Changing a nanobody's interface with a GNAT acetyltransferase

The target is a GNAT family N-acetyltransferase from Actinomycetes: MAVEIVDVPEARRFEARLTGEGGEDGEDGEGGEGAGEKPRVAGYAEYLRTPELIVFVHTEVDPDREGQGIGSSLARVSLDAAREAGLRVLATCPFYAGWIGRHPEYADLLYQSRSRVTD

The starting binder is a nanobody (VHH): EVQLLESGGGLVQPGGSLRLSCAASGFTINDNHMSWVRQAPGKGPEWVSGILAGSDSTYYARSVEGRFTISRDNSKNTLYLQMNSLRAEDTAVYYCAKRLPGASDLGNPSNHHRGQGTLVTVSS

In silico complex, binder last:
């Protein structure tokens, strides 16, 4: 079983898709009726974006798949994509904020919000 | 029915300040991503600032960072934009914008419900 991280802009999220889930023995997916079944989404990272920023707002991993590195894969692929696109990153999602804190090679992407006036 | 009513625009000298307000009705601003978008004469819309639903996280376009502050008052269902150190290039109609459900790109004006706008003119 392999995990593929895919950017799905129409859903405002990166998805962790399980590939080869029915492929323990069959490379061509034999035995499946209704062969149009969508890949299982094991987790996702929701975002909003502007021309200059990507804002990661919510991350979920399927509870049945916790501990398989899905969240780390979501973070790594999405942050690499943000770097390639020249976007700064705002991580309001606690998972991303914590993950980036443990992976300082991504800290250069972080956007720092400033408040000059408060109510 | 969703309504957004911007106010507080006017004529101001460079270096001056203005505070824009946006009274919202028909929805709760704290439950929604809210933005300010501006459109200068003869130009396309430009996203200026955003504030996340249910949190105090705010973010800004590079052109206004350090000078503008977005905020909201949930008890009045009102969004604000404090604009300091204004420059001639800040001249624009400013719109309060509510993100439409399912919208992925905040830079696309069709992804927002916006008000009528309020004109800010920065001129000596």
């Amino acid at each position: 079983m392999a995990v593929e991280i895919v950017d799905v802009p129409e859903a405002r999220r990166f998805e962790a898709r399980l590939t080869g889930e029915g492929g323990e023995d069959g490379e061509d997916g034999e035995g499946g009726e209704g062969a149009g079944e969508k890949p299982r989404v094991a987790g996702y990272a929701e975002y909003l974006r502007t021309p200059e920023l990507i804002v990661f707002v919510h991350t979920e991993v399927d509870p049945d798949r916790e501990g398989q590195g899905i969240g780390s894969s979501l973070a790594r692929v999405s942050l690499d994509a943000a770097r390639e696109a020249g976007l700064r990153v705002l991580a309001t999602c606690p998972f991303y904020a914590g993950w980036i804190g443990r992976h300082p090679e991504y800290a250069d992407l972080l956007y720092q919000s400033r408040s000059r006036v408060t109510d | 029915e969703v309504q957004l009513l911007e106010s507080g625009g006017g004529l101001v000298q460079p270096g001056g300040s203005l505070r824009l307000s946006c009274a919202a009705s028909g929805f709760t601003i704290n439950d929604n991503h809210m933005s300010w978008v501006r459109q200068a004469p003869g130009k396309g819309p430009e996203w200026v600032s955003g504030i996340l639903a249910g949190s105090d996280s705010t973010y800004y376009a590079r052109s206004v960072e350090g000078r503008f502050t977005i905020s909201r008052d949930n008890s009045k269902n009102t969004l604000y934009l404090q604009m300091n150190s204004l420059r001639a290039e800040d001249t624009a109609v400013y719109y309060c914008a509510k993100r439409l459900p399912g919208a992925s790109d905040l830079g696309n004006p069709s992804n927002h419900h916006r008000g009528q706008g309020t004109l800010v003119t920065v001129s000596s």

The site spans several target strands, which present Leu48, Thr50, Leu53, Val55 and Leu90 as a largely nonpolar patch. Around it lie Pro9 and Glu10 in a helix, Arg12, Arg49 and Arg88 on strands, and loop residues including Glu52, Thr92 and Tyr111. Numbering is sequential along each chain and follows no antibody scheme.

At the start, the nanobody covers the patch with His33 from CDR1, Trp47 from the framework, and Leu52 and Tyr59 from CDR2. Framework residues Tyr60, Arg62 and Glu65 add hydrogen bonds, while CDR3 reaches the target's Pro9, Arg12 and Arg49.

All structures here are computed models, and every binding outcome is a prediction drawn from them. Each mutant is built on the baseline, the best design so far, and compared with it.

1. S104I, in CDR3, makes predicted binding much weaker. Ser104 hydrogen-bonds to the backbone of the target's Pro9 and rests against its Arg12, whereas the mutant cannot be placed reliably on the target. Isoleucine removes the hydroxyl and adds bulk, and either could matter in this setting. The starting design remains the baseline.

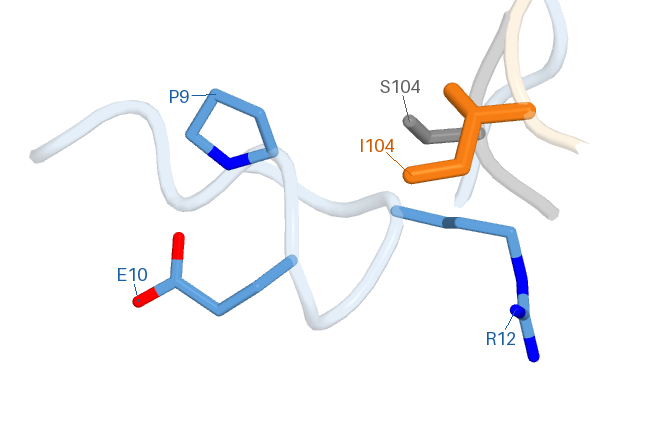
S104I beside target residues Pro9, Glu10 and Arg12, with the old side chain in gray, the new one in orange and the target's residues in blue. Only one of the repeated predictions is pictured each time, with dashes for its possible hydrogen bonds; only those that persist from model to model count as bonds in the text.

2. S57N and T58V in CDR2, with R99P in CDR3, come out ahead in the prediction. Asn57 sits against the target's Thr92, which serine only grazed, while Val58 gives up a backbone hydrogen bond to target Ser113. Pro99 loses contact with target Leu48 but removes a positive charge near target Arg12. Less repulsion and closer packing are both plausible explanations, though they cannot be separated. All three changes enter the baseline.

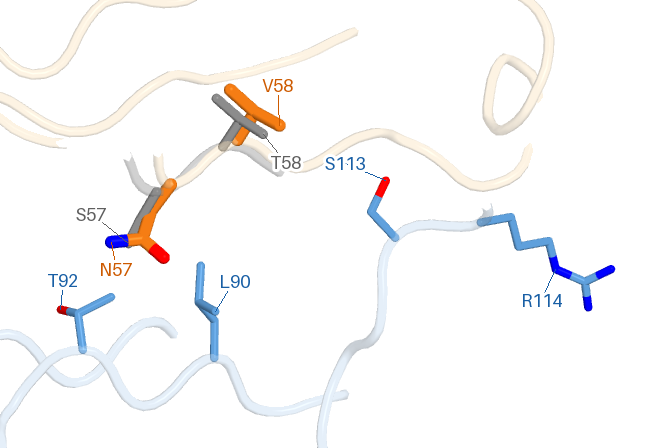
T58V and S57N with target residues Leu90, Thr92, Ser113 and Arg114.

3. D105P is strongly disfavored by the calculation. Asp105, in CDR3, only brushes the target's Arg49, so its direct contacts do not explain why the mutant has no dependable binding position. Proline restricts the backbone and may distort a stretch where the binder's Ser104 and Leu106 both make backbone hydrogen bonds with that arginine. Asp105 stays.

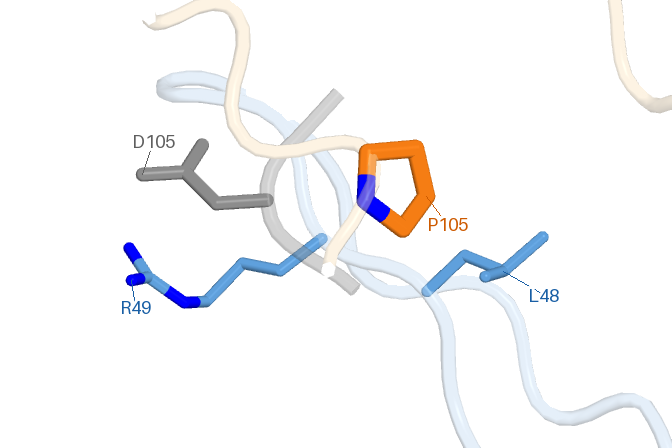
D105P laid onto the baseline's pose, near target residues Leu48 and Arg49.

4. The mutant carrying Y59K and S104D ranks far worse and is dropped. In the baseline, Tyr59 lies across the target's Thr50, Leu53, Val55, Leu90 and Tyr111, and Ser104 meets its Arg12 and Arg49. The mutant yields no trustworthy complex. Putting a charged lysine on a nonpolar patch is a likely cost, although this pair alone cannot show which change is responsible.

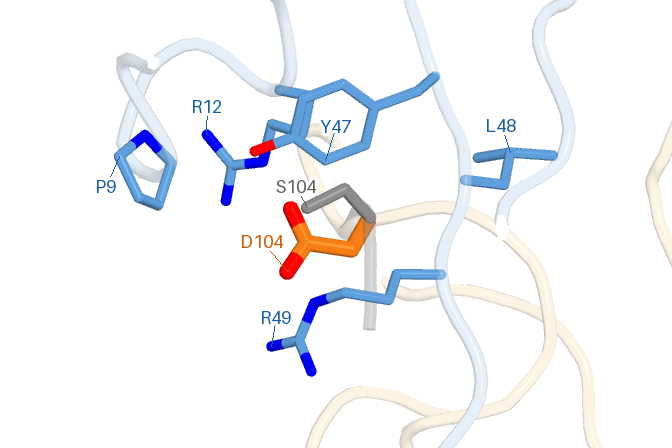
S104D overlaid on the baseline's pose, with target residues Pro9, Arg12, Tyr47 and Arg49.

5. With A103S in CDR3, predicted binding is stronger, and the mutant becomes the baseline. Ala103 has only glancing contact with the target's Arg12, and serine extends that light touch to Pro9 and Glu10. Elsewhere, binder Leu52 gains contact with target Val57, and binder Ser104 with target Tyr47. A small hydroxyl may suit this polar edge, or the benefit may come from a subtle reseating of the loops.

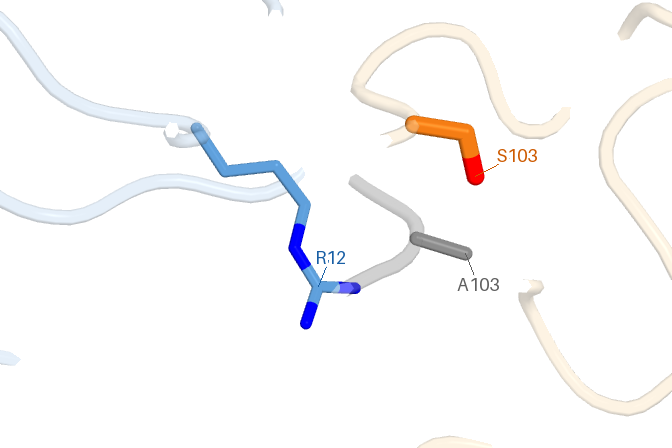
A103S next to the target's Arg12.

6. Y59S, G102N and G107A together fall far behind in the prediction. Serine is too short to cover the patch under Tyr59. The two CDR3 glycines only skim the target, Gly102 at Pro9 and Glu10 and Gly107 at Arg49 and Pro51, but they may allow backbone turns that other residues resist. With no reliable placement for the mutant, the cause stays open, and the baseline holds.

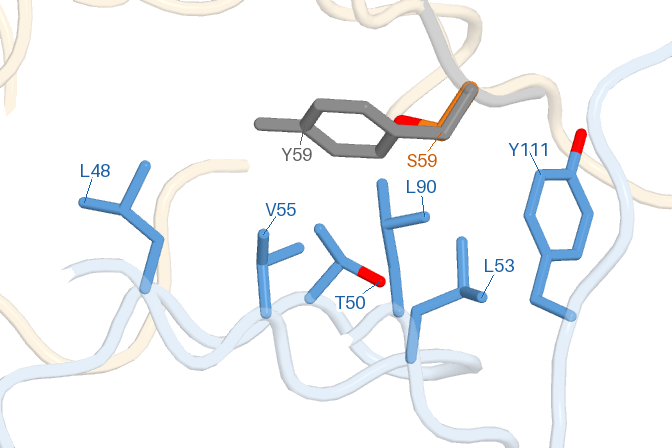
Y59S laid onto the baseline's pose, among target residues Thr50, Leu53, Val55, Leu90 and Tyr111.

7. The calculation favors L52V in CDR2 combined with N111G in CDR3, and both are carried forward. Leu52 presses on the target's Val55, Val57 and Thr92, which the shorter valine only just reaches. Binder position 111 has no lasting target contact before or after. Meanwhile, the binder's Leu100 and Ser103 gain backbone hydrogen bonds to target Arg12. A smaller residue at 52, a more flexible one at 111, or both may let CDR3 settle closer.

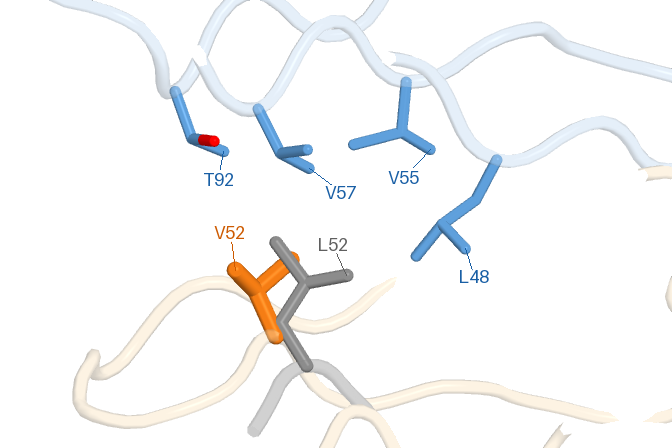
L52V with target residues Leu48, Val55, Val57 and Thr92.

8. S104A leaves predicted binding about the same. In this baseline Ser104 simply leans on the target's Pro9, and alanine does likewise. The hydroxyl therefore seems dispensable here, but removing it brings no gain, so serine stays.

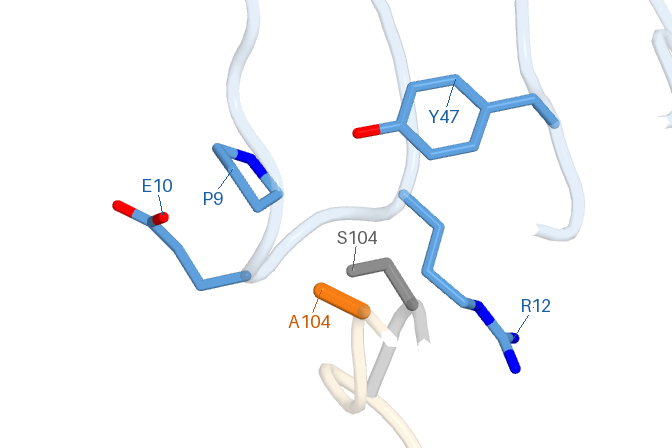
S104A beside target residues Pro9, Glu10, Arg12 and Tyr47.

9. Predicted binding is far weaker with Y59D and L100F, and neither is kept. The baseline has Tyr59 on the nonpolar patch and the backbone of Leu100 bonded to target Arg12, while the mutant finds no convincing fit. Phenylalanine could in principle keep a backbone bond. Aspartate would bury a negative charge among leucine and valine side chains, making it the likelier culprit, though it is not tested alone.

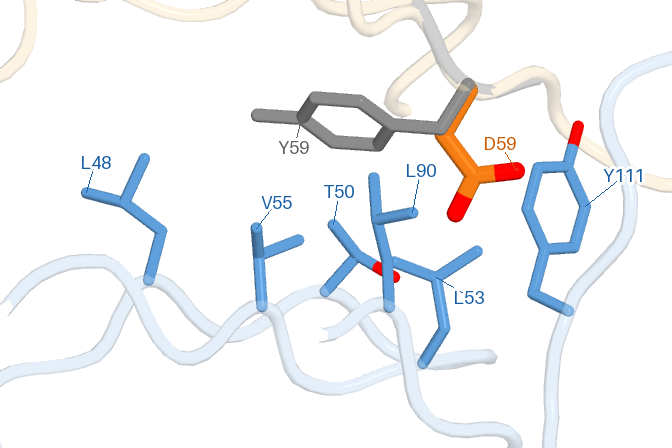
Y59D overlaid on the baseline's pose, facing target residues Leu53, Val55, Leu90 and Tyr111.

10. I29L, S104A and N108D rank about level with the baseline, which stays in place. Neither position 29 in CDR1 nor position 108 in CDR3 engages the target consistently, before or after, and Ala104 keeps the contact with target Pro9. Binder Ser103 loses its bond to target Arg12, and binder Glu65 and Leu106 lose packing against target Arg114 and Arg49, respectively. These contacts appear to matter little, or their loss is offset.

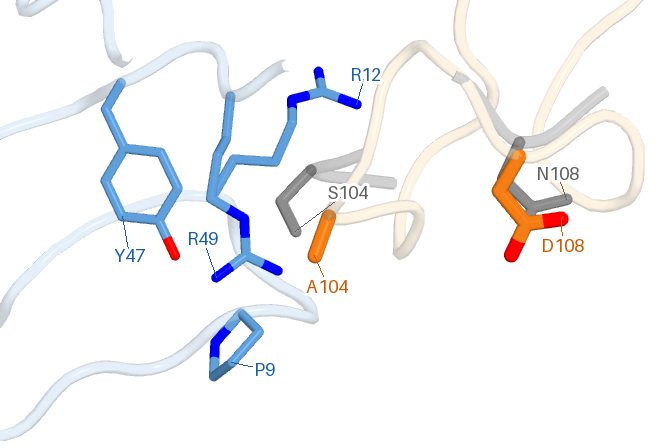
S104A and N108D with target residues Pro9, Arg12, Tyr47 and Arg49.

11. I51P, D56F and Y59S, all in CDR2, come out far behind in the prediction and are discarded. Ile51 and Asp56 have no persistent target contact, whereas Tyr59 spans the nonpolar patch. The mutant's position on the target is uncertain. Losing the aromatic ring is again a plausible cause, but proline at 51 could also disturb the strand supporting the loop.

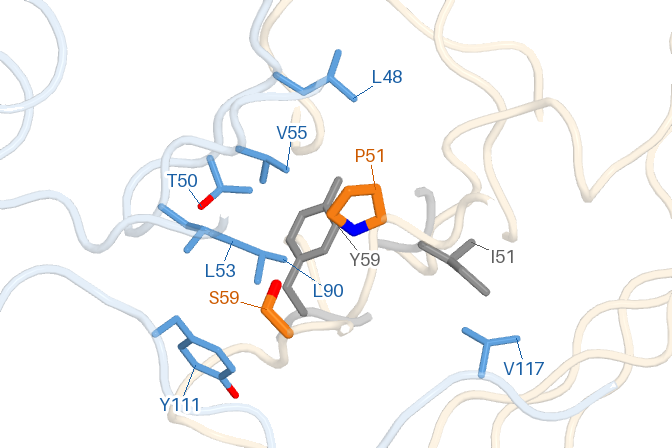
Y59S and I51P with target residues including Leu53, Val55, Leu90 and Tyr111.

12. V52M on its own ranks far worse, so valine stays. Methionine makes fuller contact with the target's Val57 and Thr92 than valine does, and binder Trp47 gains contact with target Pro51. In CDR3, however, Leu100 loses its bond to target Arg12 and Leu106 its packing against target Arg49. Since the similarly sized leucine served in earlier baselines, the trouble may be methionine's longer, unbranched shape nudging the rest of the interface.

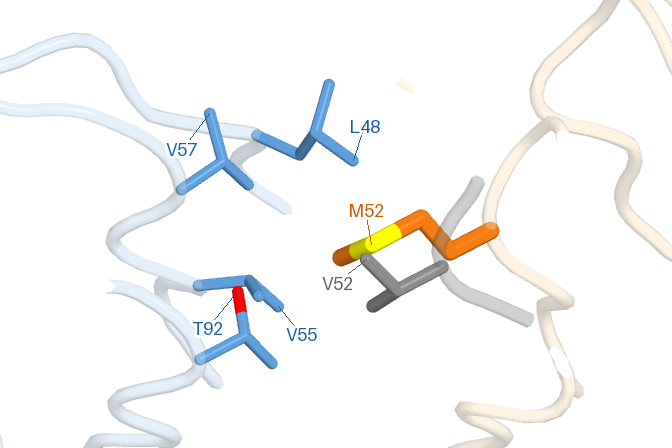
V52M among target residues Leu48, Val55, Val57 and Thr92.

13. N57Q, P99D and L100W are heavily disfavored by the calculation, and the baseline is unchanged. Locally the contacts look attractive: Gln57 stays against target Thr92, Asp99 forms a salt bridge with target Arg12, and Trp100 keeps the backbone bond while reaching target Leu48, Thr50 and Val55. But the nanobody shifts. Its Glu65 loses packing against target Tyr111 and Arg114, and its Ser103 no longer bonds to Arg12. The displacement may cost more than the new contacts repay.

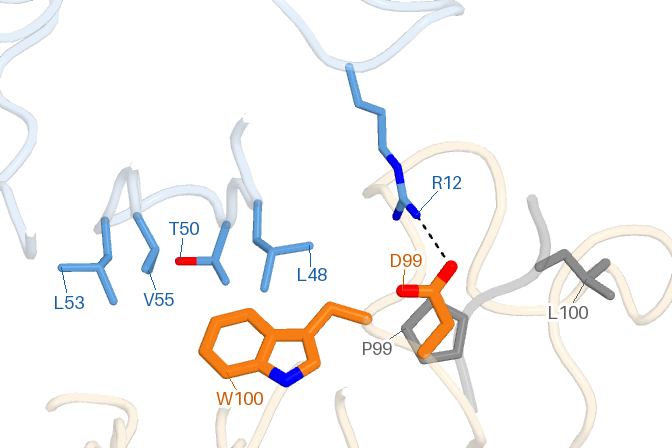
L100W and P99D with target residues Arg12, Leu48, Thr50 and Val55, the old binder laid onto the new pose.

14. S104D alone makes little difference to predicted binding and is not adopted. Aspartate trades serine's contact with target Pro9 for a faint one with Arg12, without forming a salt bridge. Binder Glu65 and Leu106 also lose packing against target Arg114 and Arg49. This tolerance points toward Y59K as the problem in mutant 4, although the baseline has changed since then.

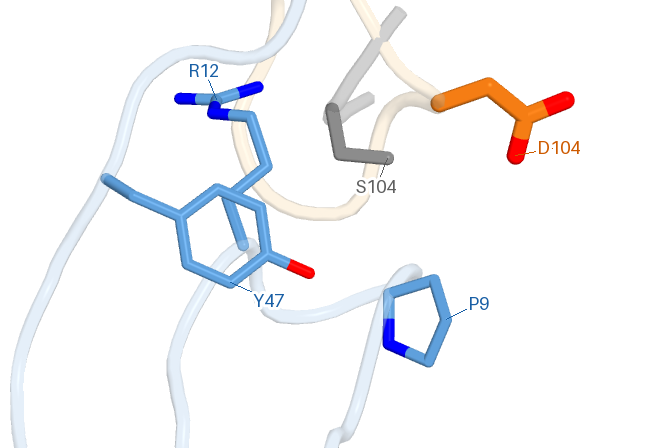
S104D near target residues Pro9, Arg12 and Tyr47.

15. L100S with S104A comes out roughly even in the prediction, and neither is carried forward. Binder positions 100 and 103 lose their backbone bonds to target Arg12, and Glu65 loses packing against target Arg114. Ala104 moves from the target's Pro9 to its Arg12 and pairs backbones with its Arg49. CDR3 seems able to exchange one set of contacts for another of similar value.

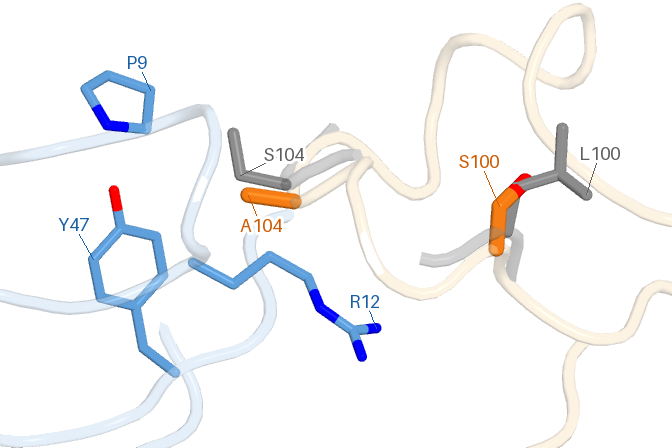
S104A and L100S with target residues Pro9, Arg12 and Tyr47.

16. L100S by itself ranks about the same as the baseline. Serine keeps the hydrogen bond to target Arg12, which makes sense because that bond uses the binder's backbone. The leucine side chain apparently contributes little, but with nothing gained, it stays.

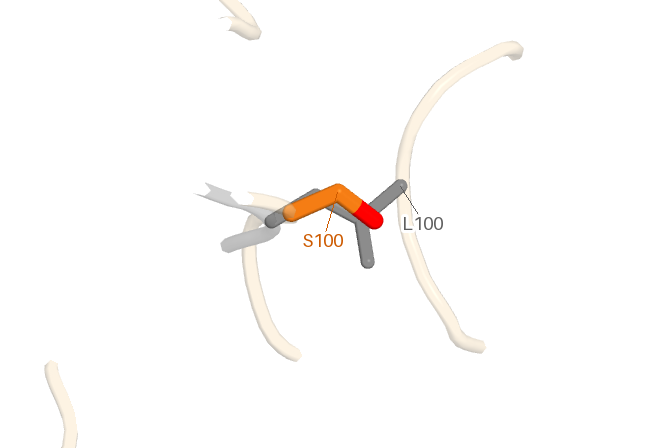
L100S, with no target residue close enough to be drawn.

17. N57A, L100Y and S104V leave predicted binding essentially unchanged and are not kept. Ala57 only grazes the target's Leu90 and Thr92, and Tyr100 loses the backbone bond to its Arg12. Val104 rests on target Pro9 and Glu10, binder Trp47 gains target Leu53, and binder Leu106 loses packing against target Arg49. Gains and losses may cancel. Valine is branched like isoleucine, so mutant 1 may reflect isoleucine's extra size or that earlier baseline's different loop.

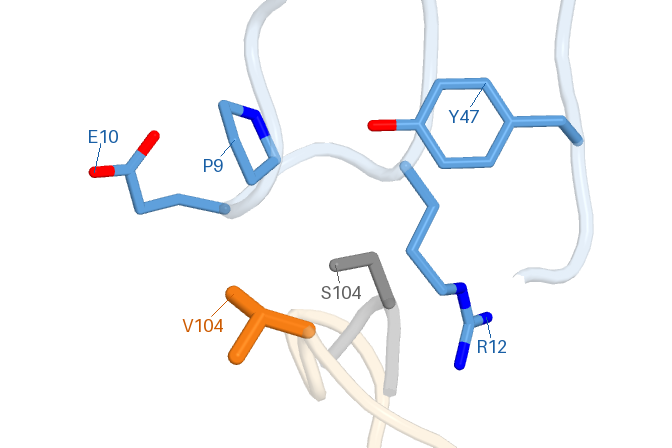
S104V beside target residues Pro9, Glu10, Arg12 and Tyr47.

The best design overall is mutant 7, which carries L52V, S57N, T58V, R99P, A103S and N111G. It ranks far better than the start, and its interface is predicted with moderate confidence.

Its sequence is: EVQLLESGGGLVQPGGSLRLSCAASGFTINDNHMSWVRQAPGKGPEWVSGIVAGSDNVYYARSVEGRFTISRDNSKNTLYLQMNSLRAEDTAVYYCAKPLPGSSDLGNPSGHHRGQGTLVTVSS

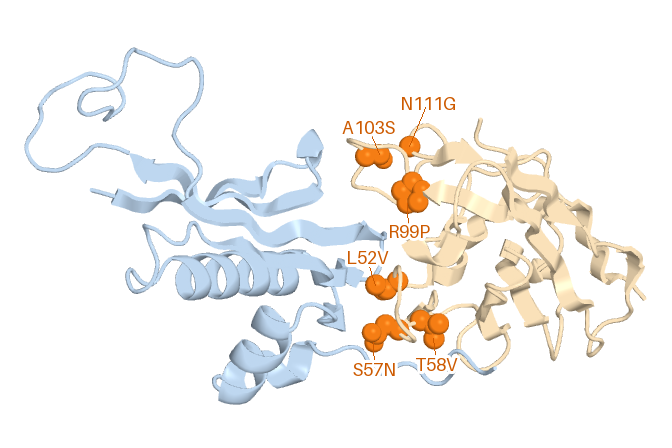
The whole final complex, with the target in pale blue, the binder in pale orange and the side chains that differ from the start as orange spheres.

The predictions favor a binder that keeps Tyr59 over the target's Thr50, Leu53, Val55, Leu90 and Tyr111. Every mutant with a charged or small polar residue there ranks far worse, although each also carries other changes. Around it, binder His33 and Trp47 cover target Leu48 and Thr50, Tyr60 and Glu65 bond to target Tyr111, Arg62 bonds to target Glu52, and Leu106 pairs backbones with target Arg49. These supporting positions are never varied, so their preferences are unknown.

Elsewhere in CDR2, the favored design has a compact valine at 52 and an asparagine at 57 against target Thr92, each introduced alongside other changes. In CDR3, the predictions favor serine at 103 and a loop that offers its backbone to target Arg12, probably helped by having no positive charge at 99. Side chains matter less at 100, where serine does as well as leucine, and at 104, where the best design tolerates alanine, aspartate and, in combination, valine.

The changes to avoid, by the calculation, are methionine at 52, proline at 105 and, at least in the starting design, isoleucine at 104. The predictions also argue against adding local contacts at the price of unseating the rest of the interface.